# Side-chain replacements in a minibinder against a DUF6984 protein

The target was a DUF6984 domain-containing protein from Paraburkholderia.

Target sequence: MDRELTDCEKSFIREVAARLDPEDGARLTHDLANAHAEPMLDDGSLILFHIDGYQRPQERGQHTYPYEGTLKDADGAVVDVLLLADPADRLFQLEFLRWGDGPLKKPDWTTLKIVHISDRGKF

Starting minibinder sequence: NRALDEFVEKVVSTPSDEARAAFLAQRKELLELVESGEVSIDDLVELYAEIEYSSDNKVRRVKKLIVDVYEVLLGVDIEEVN

All structures and outcomes described here were computational predictions, and binding was never measured.

## Step 1: R61->N

In the starting design, the first baseline, R61 of binder helix 4 rested against target W99. Its replacement with asparagine greatly reduced predicted binding. The variant could not be placed reliably on the target, so its contacts were unknown; asparagine may have been too short to cover the tryptophan ring.

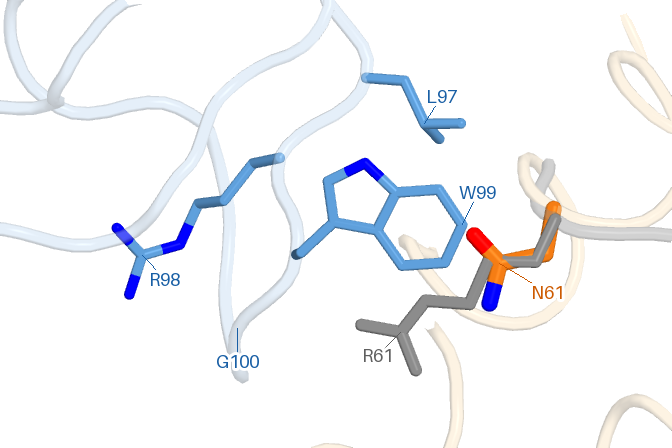
R61->N near target L97, R98, W99 and G100, with the old side chain in gray, the new one in orange and target residues in blue. The close-ups each come from a single predicted structure, whose polar contacts are dashed; a bond that most other predictions lack is treated as absent in the text.

## Step 2: E71->N

Binder E71, further along helix 4, lay against target T64 and hydrogen-bonded to its side chain and backbone. With asparagine, predicted binding improved, and this variant became the baseline. N71 kept only the side-chain bond, while binder E52, K63 and I78 gained contacts with target Q93, E95 and I117, respectively. The shorter, neutral residue perhaps let the wider interface settle more closely.

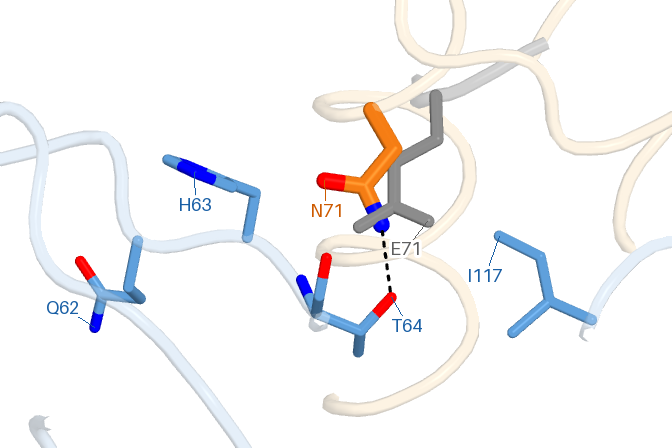
E71->N beside target Q62, H63, T64 and I117.

## Step 3: R60->Y

R60 in binder helix 4 formed a salt bridge with target E95 and hydrogen bonds with target S45 and the F96 backbone. Tyrosine reduced predicted binding and was not kept. Its ring lay among target L41, S45, E95 and L97 and still bonded to S45, but the added packing apparently did not repay the lost charge pair and backbone bonds.

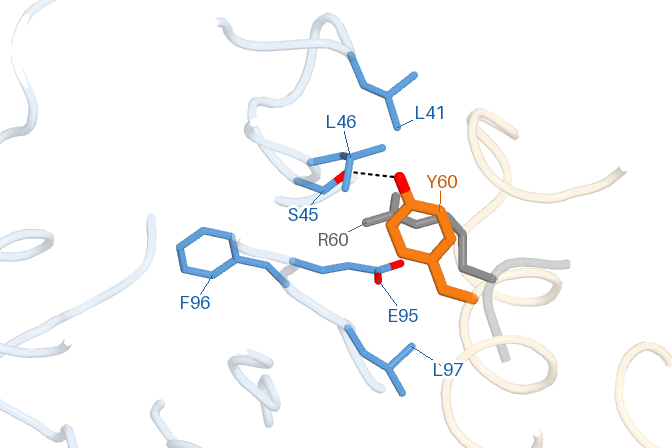
R60->Y among target L41, S45, E95, F96 and L97.

## Step 4: I78->L

I78, in the binder's final loop, leaned on target I117. Exchanging it for leucine left predicted binding essentially unchanged, and the baseline stood. L78 found no lasting partner, while binder R61 gained a hydrogen bond to the target R98 backbone. Either the loop contact mattered little or its loss was offset.

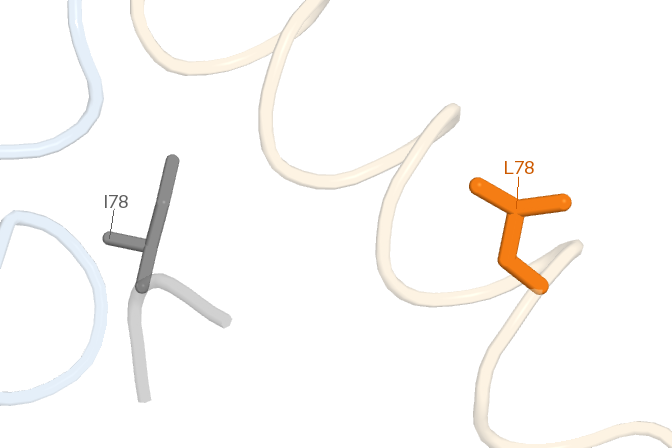
I78->L, with the earlier binder superimposed on the new pose and no target residue near enough to draw.

## Step 5: L74->T

Binder L74, in helix 4, only grazed target H63. Predicted binding was sharply reduced by threonine, so leucine stayed. T74 made no stable contact and the binder shifted: its L31 and V69 met target F123, while its Y53, K63 and D68 parted from target M40, E95 and R120. Leucine may have supported the binder's own fold, which a polar, β-branched residue would do less well in a helix.

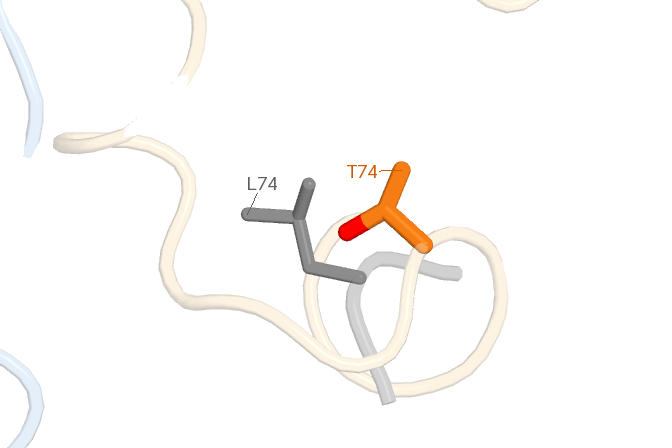
L74->T, with the earlier binder overlaid on the new pose and no target residue within drawing range.

## Step 6: R61->K

Lysine next replaced binder R61, the arginine lying against target W99. The result was reduced predicted binding, and the baseline was retained. K61 still met W99 and carried the same charge, which suggested that arginine's flat guanidinium group suited the indole ring better than a compact amine did.

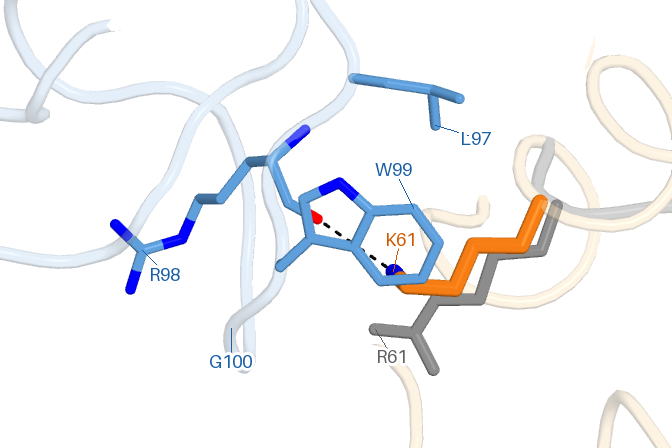
R61->K next to target W99 and its neighbours L97, R98 and G100.

## Step 7: R27->W

R27 of binder helix 2 sat near target R120, placing positive charges close together. With tryptophan there, predicted binding was about the same, and the replacement was not adopted. W27 had no persistent contact with the target. The repulsion it removed was probably mild.

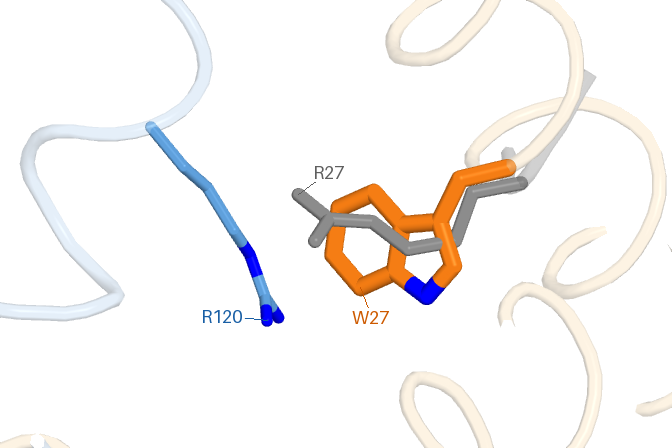
R27->W shown with target R120.

## Step 8: D77->P

Binder loop residue D77 made only glancing contact with target H116 and I117. Proline had no appreciable effect on predicted binding, leaving the baseline in place. P77 did not engage the target steadily, and binder I78 lost its contact with target I117. As in step 4, that contact seemed dispensable.

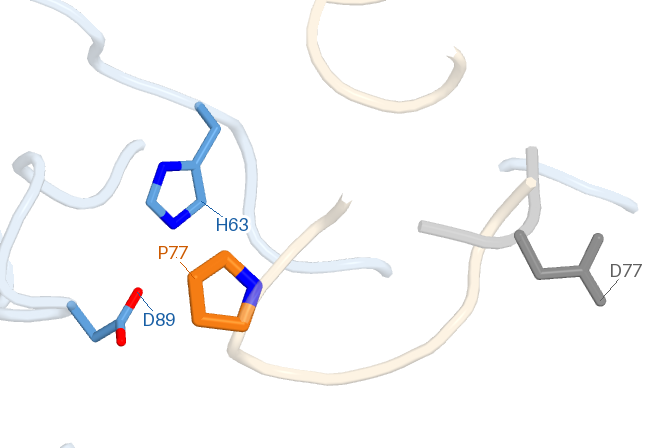
D77->P with target H63 and D89, the earlier binder being superimposed on the new pose.

## Step 9: R61->M

Methionine, long and flexible but uncharged, was tried where binder R61 met target W99. Predicted binding was strongly reduced, and arginine remained. M61 still touched W99, as binder K64 now did too, while binder S16 left target G100. Because lysine had cost less, positive charge probably contributed here, perhaps through a cation–π interaction.

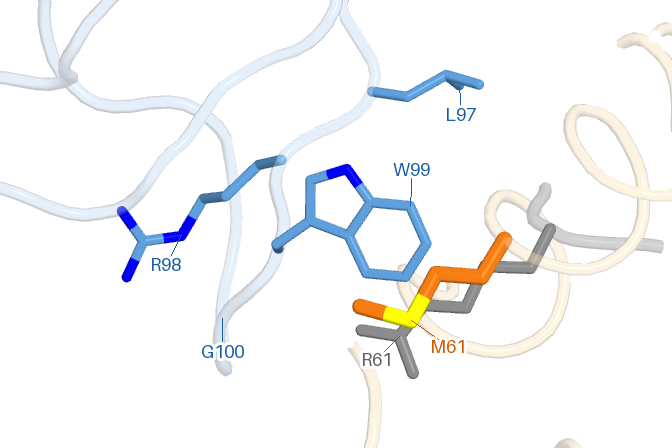
R61->M alongside target L97, R98, W99 and G100.

## Step 10: R61->L

Leucine put a branched hydrocarbon in place of binder R61, against target W99. It too reduced predicted binding by a large margin and was discarded. L61 retained the W99 contact, and binder S16 again lost target G100. Hydrophobic contact alone appeared unable to stand in for arginine.

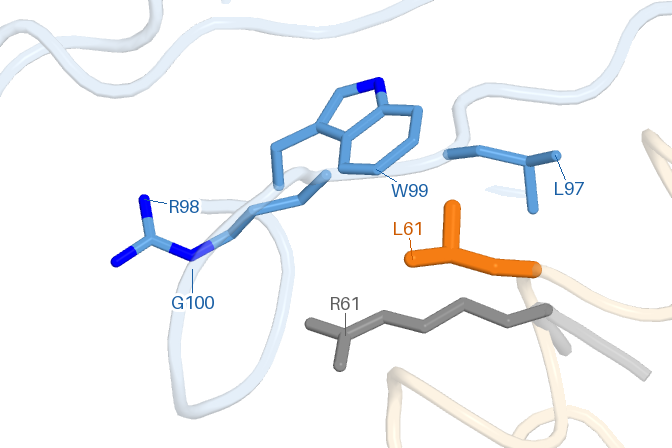
R61->L and the target segment from L97 to G100.

## Step 11: K64->Y

K64 of binder helix 4 lay across target L82 and L97, near the similarly charged target R120. Predicted binding was effectively unchanged by tyrosine, so the baseline held. Y64 kept the leucine contacts, reached target W99 and R120, and hydrogen-bonded to target E68 and R120, while binder I78 lost target I117. The contacts did not clearly explain why this richer network brought no gain.

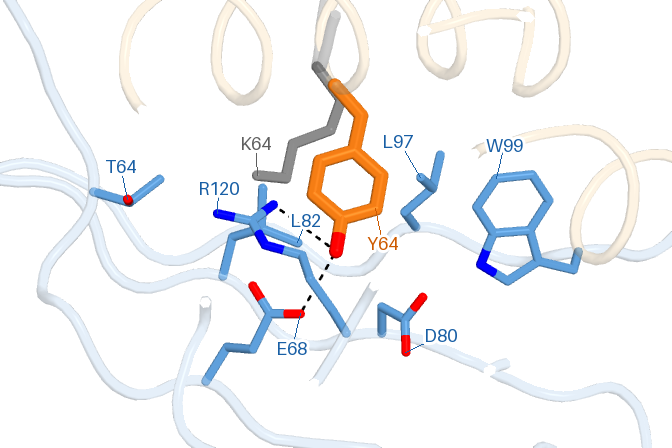
K64->Y surrounded by target E68, L82, L97, W99 and R120.

## Step 12: K64->V

The same binder lysine, resting on target L82 and L97, was shortened to valine. Again predicted binding stayed level, and lysine was retained. V64 touched both leucines without placing a charge near target R120. Nonpolar contact with these leucines, common to all three side chains, may have been all that the position required.

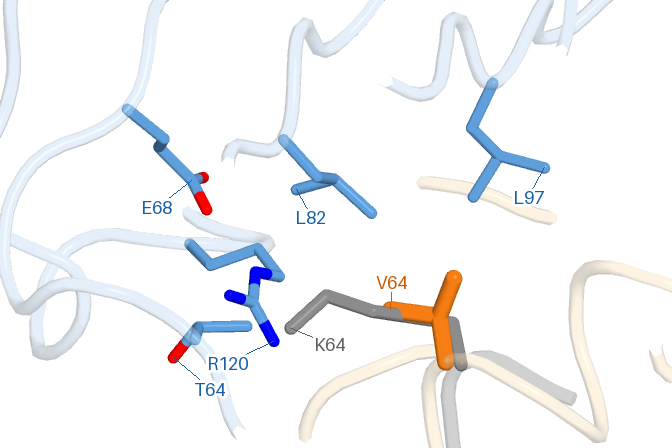
K64->V near target E68, L82, L97 and R120.

## Step 13: Y53->F

Y53, in the loop after binder helix 3, nestled against target M40 and L46. Removing its hydroxyl left predicted binding much as it was, and the baseline did not change. F53 made the same contacts, and binder R61 gained a hydrogen bond to the target W99 backbone. The ring seemed sufficient for this hydrophobic patch.

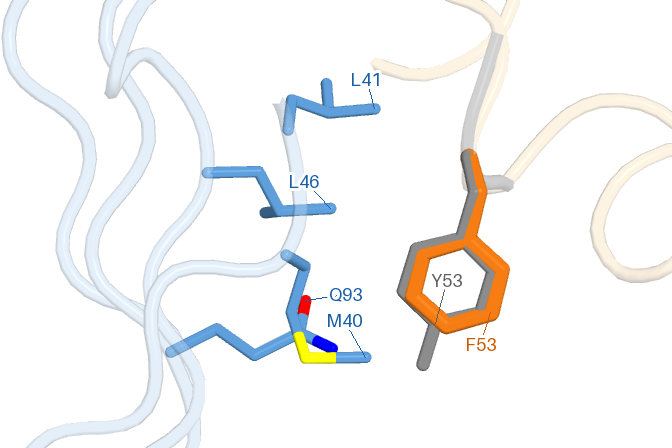
Y53->F with target M40, L41, L46 and Q93.

## Step 14: R20->A

R20 of binder helix 2 contacted target V78 and W99 and formed a salt bridge with target D80. Truncation to alanine improved predicted binding, giving a new baseline, R20->A/E71->N. A20 touched only W99. Binder N71 gained contact with target I117 as binder I78 lost it, and binder S16 left target G100, so that last loss alone was unlikely to explain steps 9 and 10. The contacts gave no clear reason for the improvement, though crowding around W99 may have eased.

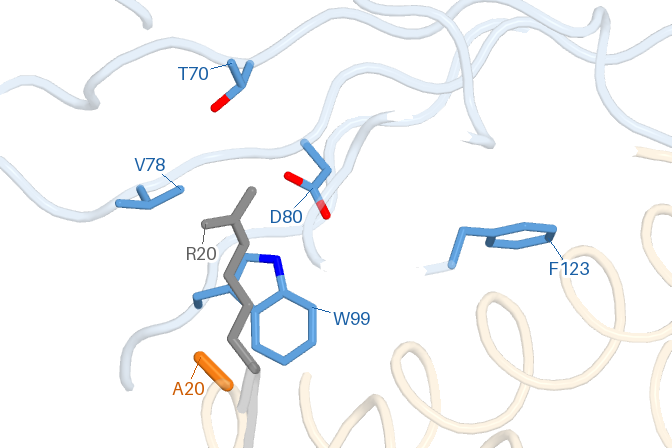
R20->A beside target V78, D80 and W99.

## Step 15: D68->M

D68 in binder helix 4 was salt-bridged to target R120. On replacement with methionine, predicted binding was reduced, and aspartate was kept. M68 had no stable partner. Binder D77 gained contacts with target I117 and S118, and binder R27 no longer sat near R120, but these changes apparently did not make up for the missing charge pair.

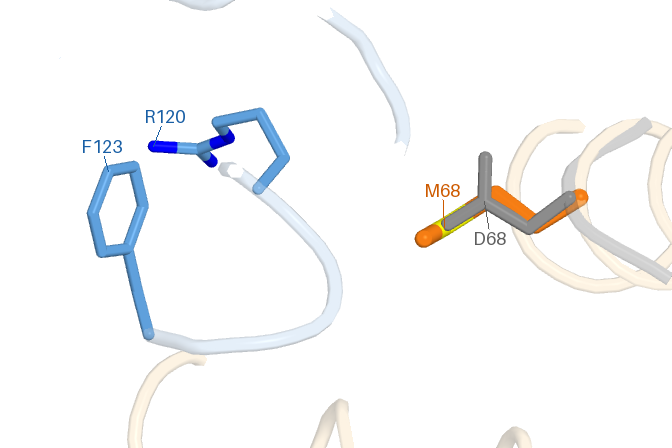
D68->M with target R120 and F123.

## Step 16: R60->K

Lysine was substituted for binder R60, the partner of target S45, E95 and F96. Predicted binding improved, and the replacement joined the baseline. K60 preserved the salt bridge and the hydrogen bonds, but its chain lay against target L97 instead of E95. Binder S55, N57 and D77 gained packing with target L41, R98 and S118, while binder L24 lost target G121. The slimmer cation probably allowed a closer fit.

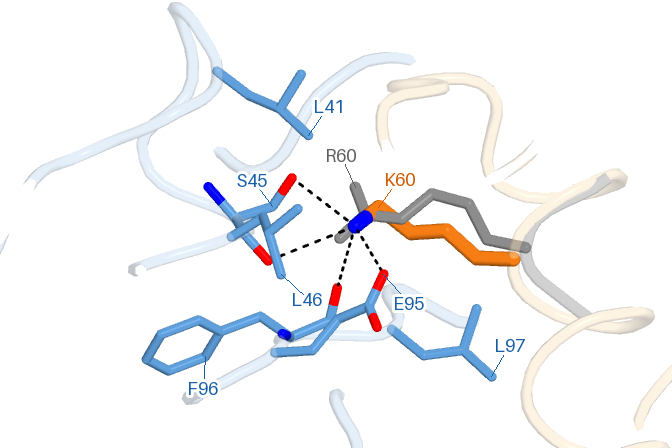
R60->K amid target S45, L46, E95, F96 and L97.

## Step 17: K60->Q

The new binder K60, which engaged target S45, E95, F96 and L97, was changed to neutral glutamine. A large reduction in predicted binding followed, so lysine stayed. Q60 held only a hydrogen bond to S45. Binder L74 gained contact with target H63, but binder N57 and D77 lost their new packing, and binder E79 lost its backbone bond to target I117. As with tyrosine, losing the charge and backbone bonds at position 60 was the likely cause, here without an aromatic ring to compensate.

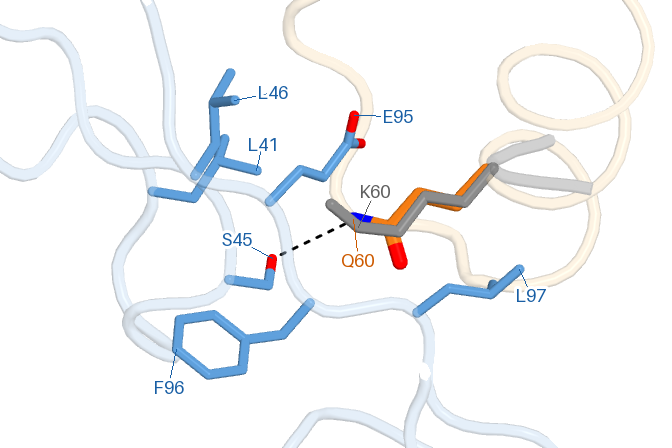
K60->Q near target L41, S45, E95, F96 and L97.

## The final design and what the target favored

The best design, R20->A/R60->K/E71->N, had greatly improved predicted binding relative to the start and a confidently modelled interface.

Final sequence: NRALDEFVEKVVSTPSDEAAAAFLAQRKELLELVESGEVSIDDLVELYAEIEYSSDNKVKRVKKLIVDVYNVLLGVDIEEVN

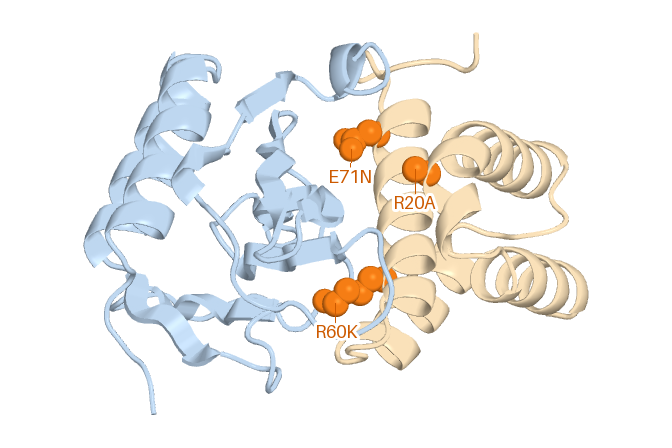
The final complex, with the target in pale blue, the binder in pale orange and the side chains that differ from the start as orange spheres.

The predictions favored an interface carried mainly by binder helix 4. Position 60 needed a cation, preferably lysine, to pair with target E95 and bond to the target backbone at S45 and F96. Position 61 needed arginine against target W99. On the same helix, aspartate was preferred at 68, opposite target R120, asparagine at 71, beside target T64, and leucine at 74, possibly for structural support. In binder helix 2, alanine at 20 outperformed arginine despite forfeiting a salt bridge.

Binder positions 27, 53, 64, 77 and 78 tolerated the replacements tried, although every variant at 53 and 64 preserved hydrophobic contact, and extra contacts did not by themselves help. The changes to avoid, according to the predictions, were removing the charge at binder position 60 or 68, giving up arginine at 61 even for lysine, and placing a small polar residue such as threonine at 74.